The target is a DUF2750 domain-containing protein from Oceanospirillaceae.

Target sequence: MRFTPYDEEYAAVPELRGAELLDYFLLRAFETEEVWSLREGKDWMIRDASEHRVMSLWPYKRYASDAALDIWQSGRPDAVALEYFLEDIIPELIADNILFDVMPRNGETGFLISPQKLASIFEGMMDAGEYRLDG

Starting antibody Fv, with heavy (HC) and light (LC) chains each numbered sequentially: VH: QVQLVESGAEVKKPGSSVKVSCKASGGVFIVLNLSWVRQAPGRGLEWMGRFIFLSKKQNYAQNFPGRVTITADKSTSTVYMELRSLTSDDTAVYYCARFFYIEGQFVWGQGTMVTVSS VL: AIRMTQSPSTLSASVGDRVTITCRASQTIGNWLAWYQQKPGKAPKLLIYDASSLTSGVPSRFSGSGSGTEFTLTISSLQPDDFATYYCQQYYNVPFLTFGQGTRLEIK

In silico complex, binder last:
Amino acid sequence: MRFTPYDEEYAAVPELRGAELLDYFLLRAFETEEVWSLREGKDWMIRDASEHRVMSLWPYKRYASDAALDIWQSGRPDAVALEYFLEDIIPELIADNILFDVMPRNGETGFLISPQKLASIFEGMMDAGEYRLDG
Amino acid sequence: QVQLVESGAEVKKPGSSVKVSCKASGGVFIVLNLSWVRQAPGRGLEWMGRFIFLSKKQNYAQNFPGRVTITADKSTSTVYMELRSLTSDDTAVYYCARFFYIEGQFVWGQGTMVTVSS
Amino acid sequence: AIRMTQSPSTLSASVGDRVTITCRASQTIGNWLAWYQQKPGKAPKLLIYDASSLTSGVPSRFSGSGSGTEFTLTISSLQPDDFATYYCQQYYNVPFLTFGQGTRLEIK
Repeated sequence: MRFTPYDEEYAAVPELRGAELLDYFLLRAFETEEVWSLREGKDWMIRDASEHRVMSLWPYKRYASDAALDIWQSGRPDAVALEYFLEDIIPELIADNILFDVMPRNGETGFLISPQKLASIFEGMMDAGEYRLDG
Repeated sequence: QVQLVESGAEVKKPGSSVKVSCKASGGVFIVLNLSWVRQAPGRGLEWMGRFIFLSKKQNYAQNFPGRVTITADKSTSTVYMELRSLTSDDTAVYYCARFFYIEGQFVWGQGTMVTVSS
Repeated sequence: AIRMTQSPSTLSASVGDRVTITCRASQTIGNWLAWYQQKPGKAPKLLIYDASSLTSGVPSRFSGSGSGTEFTLTISSLQPDDFATYYCQQYYNVPFLTFGQGTRLEIK
């Protein structure tokens, strides 16, 4: 299981657009079984993006660290297991009407997606037997 | 936006093999998720398998046991499908198609006609 | 593999008719179902995704419904351009995508 992107992969990420950002996140987060975001103190960083409140997601620490060093300097990279993210974090975010910003990079917004939709995609991937999580 | 261009039509004899190519452009190759789908004349669509560049993983439909190999060439952004031990039942149009997880969309190539006859 | 069964296999109808095509899955697939239209010599065209969501540019006379194992495609007032073959396709257990056998919609 890899915990960092390959050099070629990392170099290609700035070229990802639209649904490509989501597909990259899904493939790598499903493989690593963890999801990265930023903390502010002990809470997850939630920020305003137009008319939405959003939480950023990355499949690797390196991307979260890049964002923290760039424009979200109050943020500290932190991860959760994919199972905990799906079972505990997503339901709380649904209740608070918070969206995900998937793979923001170079100060640009990533792919915006609802917690409901993201969870349903992961559920389908798990049922295909491509990767199974306990829970 | 992704565009898919397939190789030209082929005529093959029973017992031989065919290798169809699908060149992708307009997208980022590392996230390409390419499927092969065939359609015999007057028949329905049949998913054959897929390749994902990021993981270099393949998955194959069970109704082609040991006869299909899907490979890729990253330098040309091209995916190949080889079907072996051809019979007349393999006469079909072979489509490559890019899958996206959001909306379950395929973007389709133009199709490649493969005719298997003696 | 998840089997997708369409009915009817062939449907004869006139312009202006309301038509309904059904698709049944061999197991529950939630709402992860697409409908395609295909004309001879062309690649399939996506009409409906997520069981009921209309693809951009598709006429509103097309609609989809259902969830779980039973799904329908409805054309509320048939137009000449609608005579084609229609396929359902599940994408629940990616990568193992499967299509229905098709419904050929013919002019009466």

All structures and binding effects here are computed, not observed.

The first design is HC Val28Ile + HC Ile102Val. HC Val28 contacts the target's Glu15, Leu16 and Glu20, and HC Ile102 its Leu22, Phe111 and Lys117. If the binder takes on both substitutions, its engagement will likely be impaired. HC Val102 gains a backbone hydrogen bond to Lys117, but HC Ile28 loses valine's packing and backbone hydrogen bond with Glu20, which may cost more. The starting design remains the incumbent.

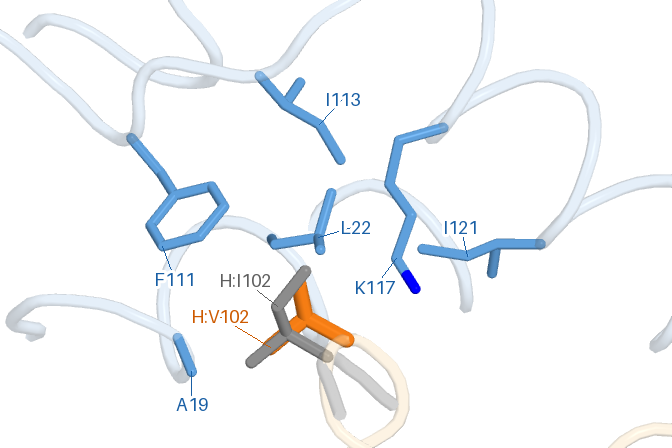
HC Ile102Val near Leu22, Phe111 and Lys117, with the old side chain gray, the new one orange and target residues blue. Each close-up shows one of several predicted models, with close polar atoms joined by dashes; the discussion ignores those that don't recur across predictions.

HC Gly27Ser + LC Tyr92Arg changes a glycine that grazes the target's Glu20 and a tyrosine that packs and hydrogen-bonds with Asp127. In this variant, the predicted hold on the target is about unchanged. The serine hydrogen-bonds to Glu20 and the arginine forms a salt bridge with Asp127, perhaps only offsetting lost aromatic packing. Neither is kept.

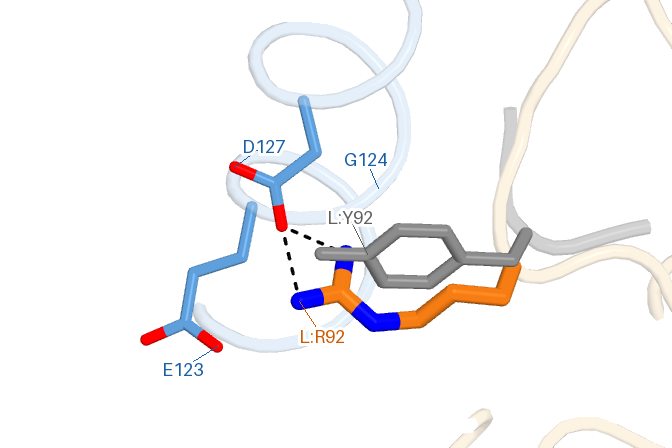
LC Tyr92Arg near the target's Glu123, Gly124 and Asp127.

HC Ser55Phe + HC Ile102Asp alters a serine with no steady contact and the isoleucine against the target's Leu22, Phe111 and Lys117. The predicted affinity, set against the incumbent, comes out ahead. HC Phe55 reaches Leu27, Glu31 and Leu133, while HC Asp102 retains only Phe111. Newly buried hydrophobic surface is a plausible cause, though neither substitution is tested alone. This design becomes the incumbent.

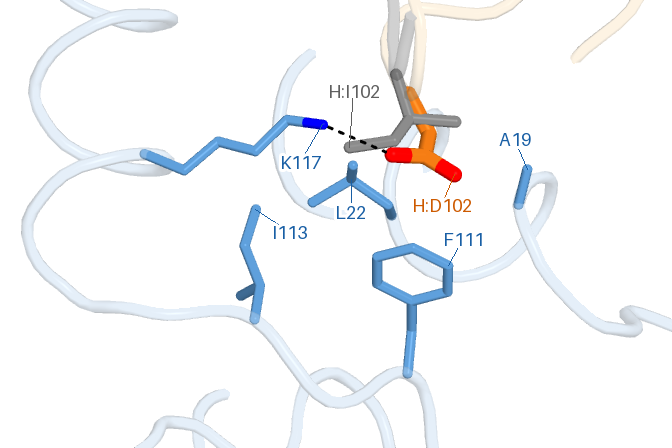
HC Ile102Asp near the target's Leu22, Phe111 and Lys117.

In HC Val28Ser + HC Ile30Arg, the outgoing valine lies on the target's Glu15, Leu16 and Glu20, and the isoleucine on Glu9. Predicted binding goes down. The arginine pairs with Glu20, but the serine makes no steady contact and HC Val31 loses Leu16, Glu20 and Tyr24. The salt bridge apparently cannot replace that packing.

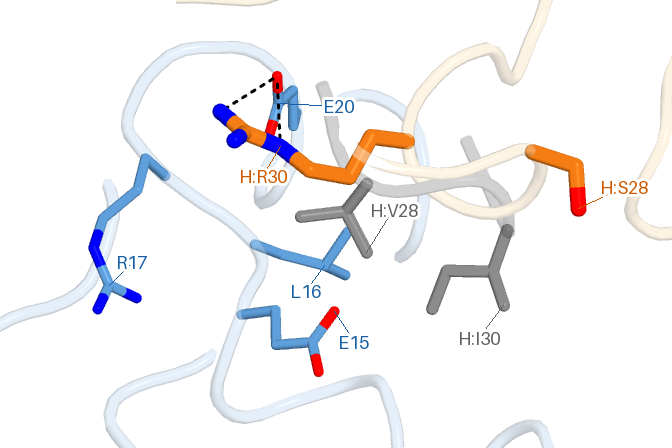
HC Ile30Arg + HC Val28Ser near the target's Glu15, Leu16 and Glu20, with the old binder overlaid on the new pose.

HC Asp102Lys + LC Asp50Leu replaces aspartates that touch the target's Phe111 and pair with its Lys117, respectively. Put simply, this binder is expected to stick far less tightly. The lysine still touches Phe111, but the leucine makes no lasting contact, and HC Arg98 shifts from Asp23 to Glu20. Removing two negative charges and adding a positive one near Lys117 is probably unfavorable.

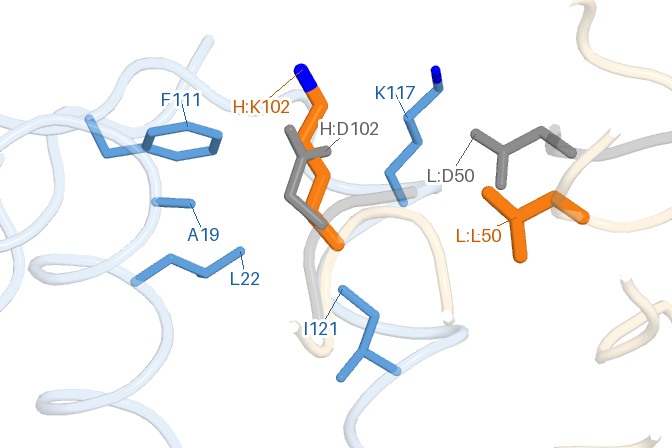
HC Asp102Lys + LC Asp50Leu near the target's Phe111 and Lys117.

Next is HC Phe100His + HC Tyr101Gly. The phenylalanine rests on the target's Ala19, while the tyrosine packs against Asp23, Leu26, Ile121 and Met125 and hydrogen-bonds to Asp23 and Glu130. Introducing the pair is predicted to lower binding sharply. No reliable pose emerges. Glycine presumably leaves a hydrophobic site empty and loosens CDR-H3.

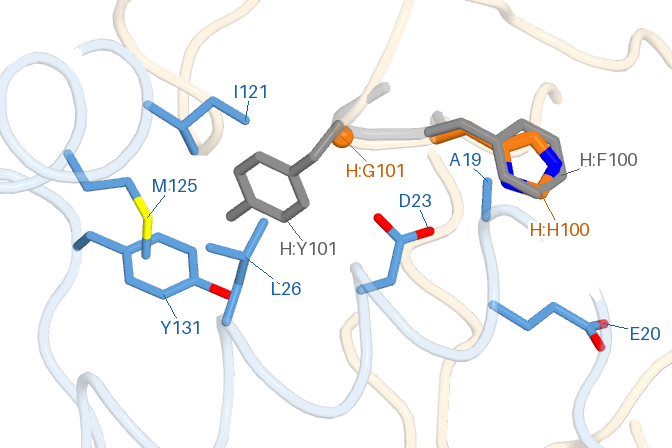
HC Tyr101Gly + HC Phe100His near the target's Ala19, Asp23, Leu26, Ile121 and Met125.

HC Val31Arg + LC Pro95His changes a valine set against the target's Leu16, Glu20 and Tyr24 and a proline that skims Ala128 and Glu130. With these substitutions, engagement will likely be severely impaired. The complex cannot be modelled with confidence. Arginine may be too large for the valine's site, though the lost proline could also matter.

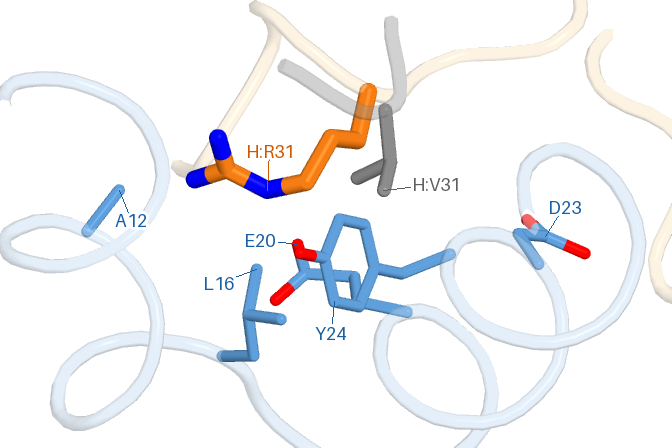
HC Val31Arg near the target's Leu16, Glu20 and Tyr24.

HC Val31His + LC Tyr92Thr replaces the same valine and the tyrosine on the target's Asp127. In this variant, the computed hold is much weaker. The pose is again uncertain. LC position 92 has already tolerated arginine, which points tentatively to crowding at HC position 31.

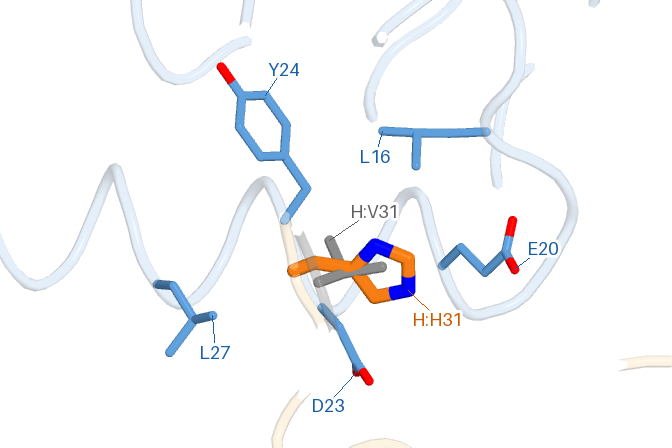
HC Val31His near the target's Leu16, Glu20, Asp23 and Tyr24.

HC Ile52Thr + HC Arg98Gly + LC Pro95Leu changes an isoleucine on the target's Leu27, an arginine paired with Asp23 and the proline near Ala128 and Glu130. The predicted affinity falls far behind the incumbent's. Without a dependable pose the cause is unclear, but removing a positive charge facing an acidic helix may contribute.

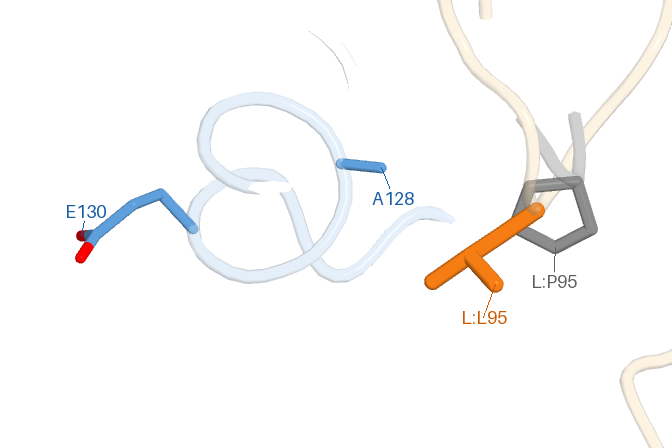
LC Pro95Leu near the target's Ala128 and Glu130.

HC Val31Asn + LC Pro95Thr revisits the valine on the target's Leu16, Glu20 and Tyr24 and the lightly engaged proline. Modelled binding goes down. The asparagine hydrogen-bonds to the Glu20 backbone and the threonine touches Tyr131, but the valine's packing disappears and HC Val28 loses Glu20. A polar bond seems a poor exchange for a close fit here.

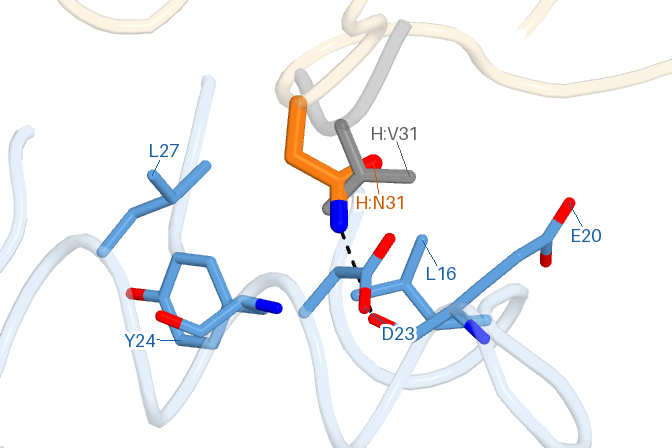
HC Val31Asn near the target's Leu16, Glu20 and Tyr24.

HC Val28Ile + HC Leu54Phe + LC Asn93Trp enlarges three residues. The valine contacts the target's Glu15, Leu16 and Glu20, the leucine contacts Tyr24, Leu27 and Arg28, and the asparagine brushes Gly124, Asp127 and Ala128. This binder is expected to stick less tightly. The tryptophan packs on Asp127, Ala128 and Tyr131, but HC Phe54 trades Tyr24 and Leu27 for Tyr6 and Glu9. HC Ile28 again lacks the backbone bond to Glu20, and HC Lys57 approaches the like-charged Arg132. These costs may outweigh the added packing.

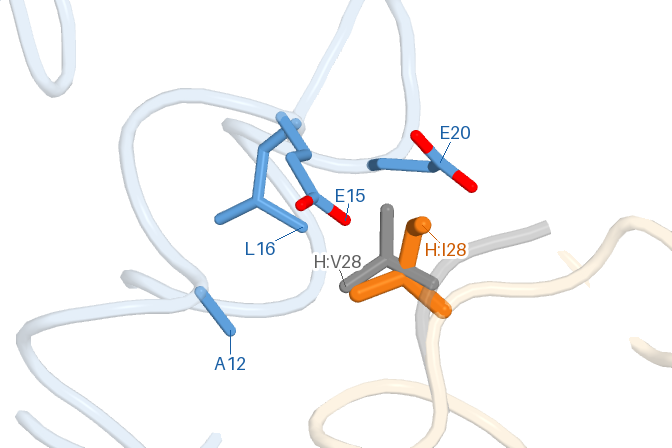
HC Val28Ile near the target's Glu15, Leu16 and Glu20.

HC Phe29Trp + HC Val31Thr replaces a phenylalanine without a stable contact and the valine on the target's Leu16, Glu20 and Tyr24. Introducing them should leave predicted binding roughly intact. The tryptophan reaches Glu8, and the threonine packs against Glu20, Asp23 and Tyr24. Threonine shares valine's size and branching, which may explain why it is tolerated where arginine, histidine and asparagine appear not to be. The incumbent stands.

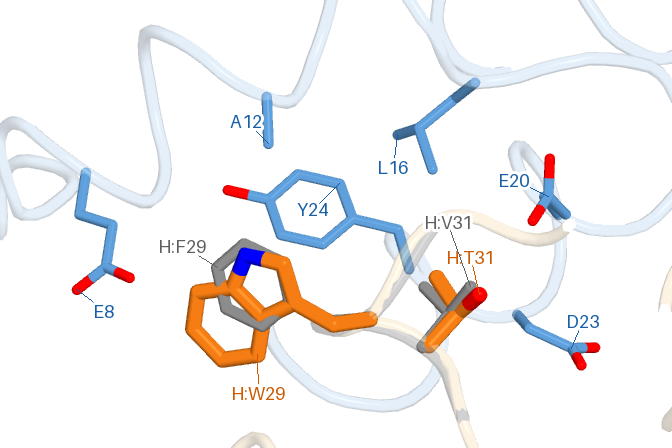
HC Val31Thr + HC Phe29Trp near the target's Glu8, Glu20, Asp23 and Tyr24.

HC Phe29Glu + HC Ile30Trp + HC Phe100Arg changes that unengaged phenylalanine, the isoleucine on the target's Glu9 and the phenylalanine on Ala19. If the binder takes on all three, engagement will likely be greatly impaired. The glutamate finds no partner, while the tryptophan covers Glu9, Ala12 and Tyr24. The arginine pairs with Asp23, possibly displacing HC Tyr101, which loses its packing and backbone bond there. The HC Lys74 salt bridge to Glu8 also breaks.

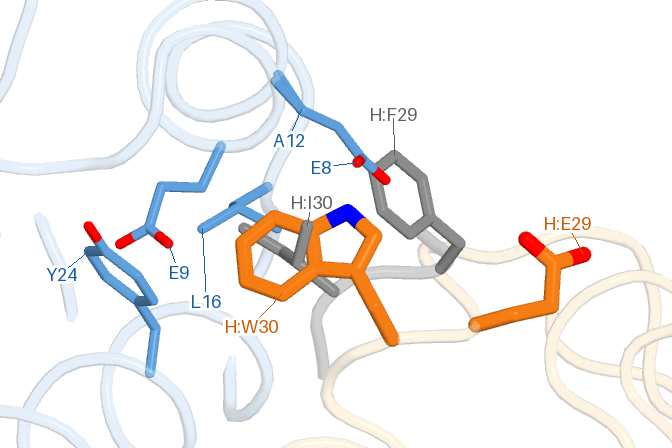
HC Ile30Trp + HC Phe29Glu near the target's Glu8, Glu9, Ala12 and Tyr24.

In HC Arg98Ile + HC Phe99Trp + LC Asn93Asp, the outgoing arginine pairs with the target's Asp23, the phenylalanine grazes it, and the asparagine lies loosely by Gly124, Asp127 and Ala128. The variant's predicted hold is much weaker. The tryptophan still only grazes Asp23, and the other new residues make no steady contact. Losing the salt bridge and adding negative charge near Asp127 probably both suit this acidic target poorly.

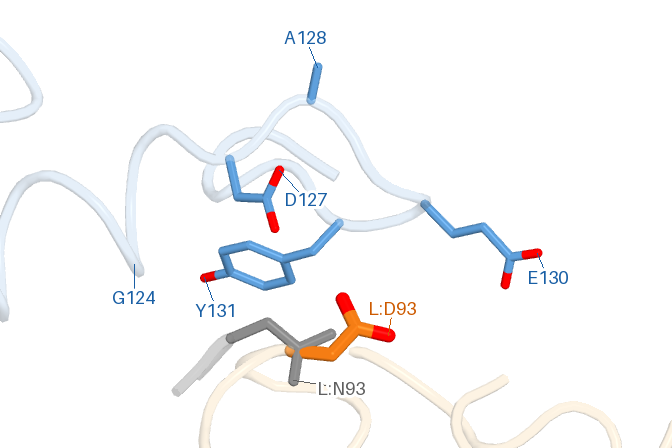
LC Asn93Asp near the target's Asp127, Ala128 and Glu130.

HC Val28Ser + HC Tyr101Phe + LC Trp32Leu trims the valine on the target's Glu15, Leu16 and Glu20, the tyrosine among Asp23, Leu26, Ile121 and Met125, and a tryptophan on Lys117, Ser120 and Ile121. The predicted affinity comes out ahead of the incumbent's. This time HC Ser28 keeps the backbone bond to Glu20. HC Phe101 gives up the hydroxyl bond to Glu130 but adds Leu27, and LC Leu32 retains Lys117 and Ser120. A fully nonpolar ring may suit the hydrophobic site, although the contacts do not clearly explain the gain. This design becomes the incumbent.

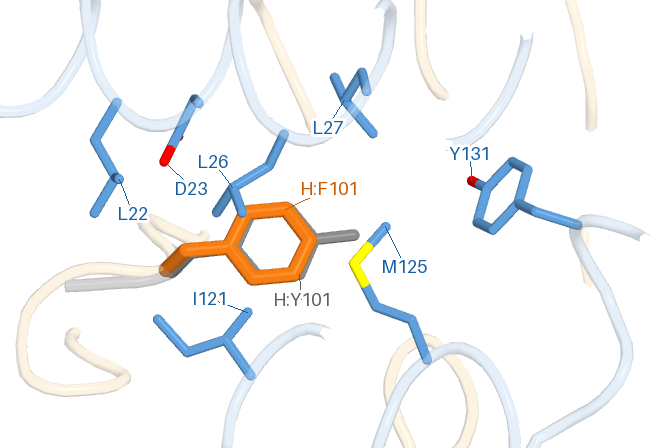
HC Tyr101Phe near the target's Asp23, Leu26, Leu27, Ile121 and Met125.

HC Ile30Ser + HC Ile52Gly replaces one isoleucine now lying on the target's Ala12, Leu16 and Tyr24 and another on Leu27. Predicted binding goes down. The serine only skims Ala12 and Leu16, and the glycine has no steady contact. Lost hydrophobic packing probably outweighs a new salt bridge from HC Asp102 to Lys117.

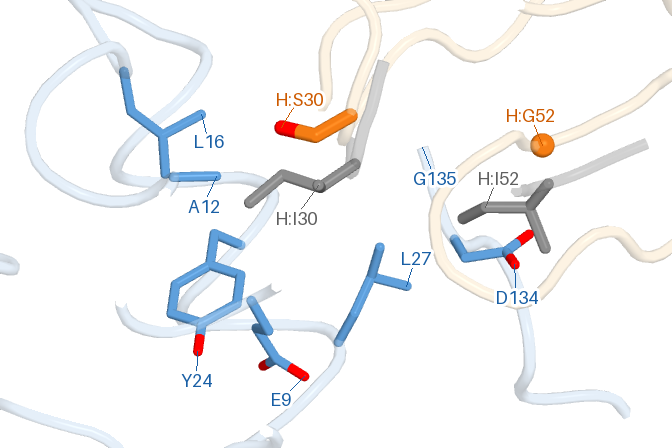
HC Ile30Ser + HC Ile52Gly near the target's Ala12, Leu16, Tyr24 and Leu27.

HC Ile30Leu + LC Val94Pro changes the isoleucine on the target's Ala12, Leu16 and Tyr24 and a valine in slight contact with Gly124, Met125 and Ala128. Put simply, this binder is expected to stick more tightly. The leucine packs against Glu9, Leu16 and Tyr24, and the proline against Ala128, Tyr131 and Leu133. Proline may shape CDR-L3 to fit the target's C-terminal loop, though its contribution is not isolated. Both substitutions are kept.

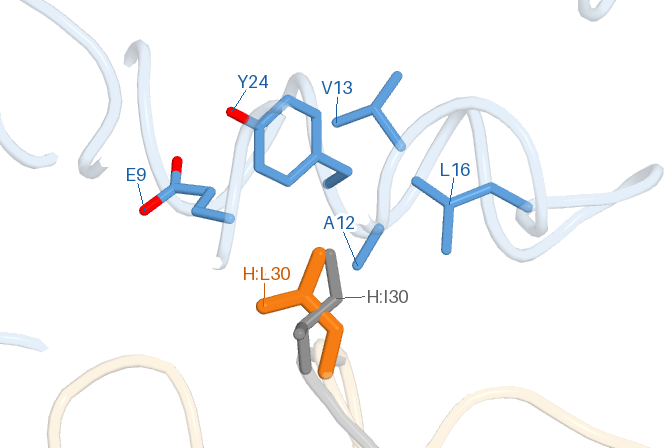
HC Ile30Leu near the target's Glu9, Leu16 and Tyr24.

This design is the best overall, with a confidently modelled interface and predicted binding far above the start. It carries HC Val28Ser + HC Ile30Leu + HC Ser55Phe + HC Tyr101Phe + HC Ile102Asp + LC Trp32Leu + LC Val94Pro.

Final sequence: VH: QVQLVESGAEVKKPGSSVKVSCKASGGSFLVLNLSWVRQAPGRGLEWMGRFIFLFKKQNYAQNFPGRVTITADKSTSTVYMELRSLTSDDTAVYYCARFFFDEGQFVWGQGTMVTVSS VL: AIRMTQSPSTLSASVGDRVTITCRASQTIGNLLAWYQQKPGKAPKLLIYDASSLTSGVPSRFSGSGSGTEFTLTISSLQPDDFATYYCQQYYNPPFLTFGQGTRLEIK

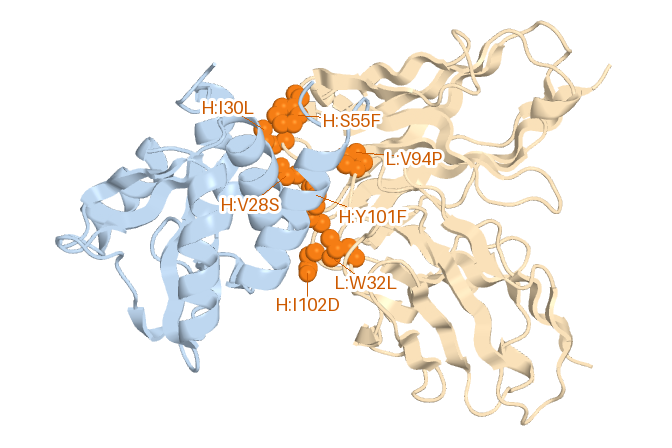
The final complex, with the target pale blue, the binder pale orange and side chains that differ from the start as orange spheres.

Although every substitution was tested in combination, the predictions favor close hydrophobic packing supported by a few complementary charges. They favor an aromatic ring at HC 101 against the target's Leu26, Ile121 and Met125, with a backbone bond to Asp23. The Leu16 and Tyr24 patch suits a medium aliphatic residue at HC 30 and a small branched one at HC 31, while the backbone bond from HC 28 to Glu20 seems more important than that residue's packing. Nonpolar residues at HC 52, 54 and 55 and proline at LC 94 cover Leu27, Tyr131 and Leu133. The favored charges are HC Arg98, facing Glu20 or Asp23, and LC Asp50, facing Lys117.

The predictions disfavor bulk at HC 31, stripping the side chain at HC 52 or 101, replacing HC Phe100 or LC Pro95, and placing like charges near the target's Lys117 or Asp127. They also disfavor new salt bridges that come at the expense of existing packing.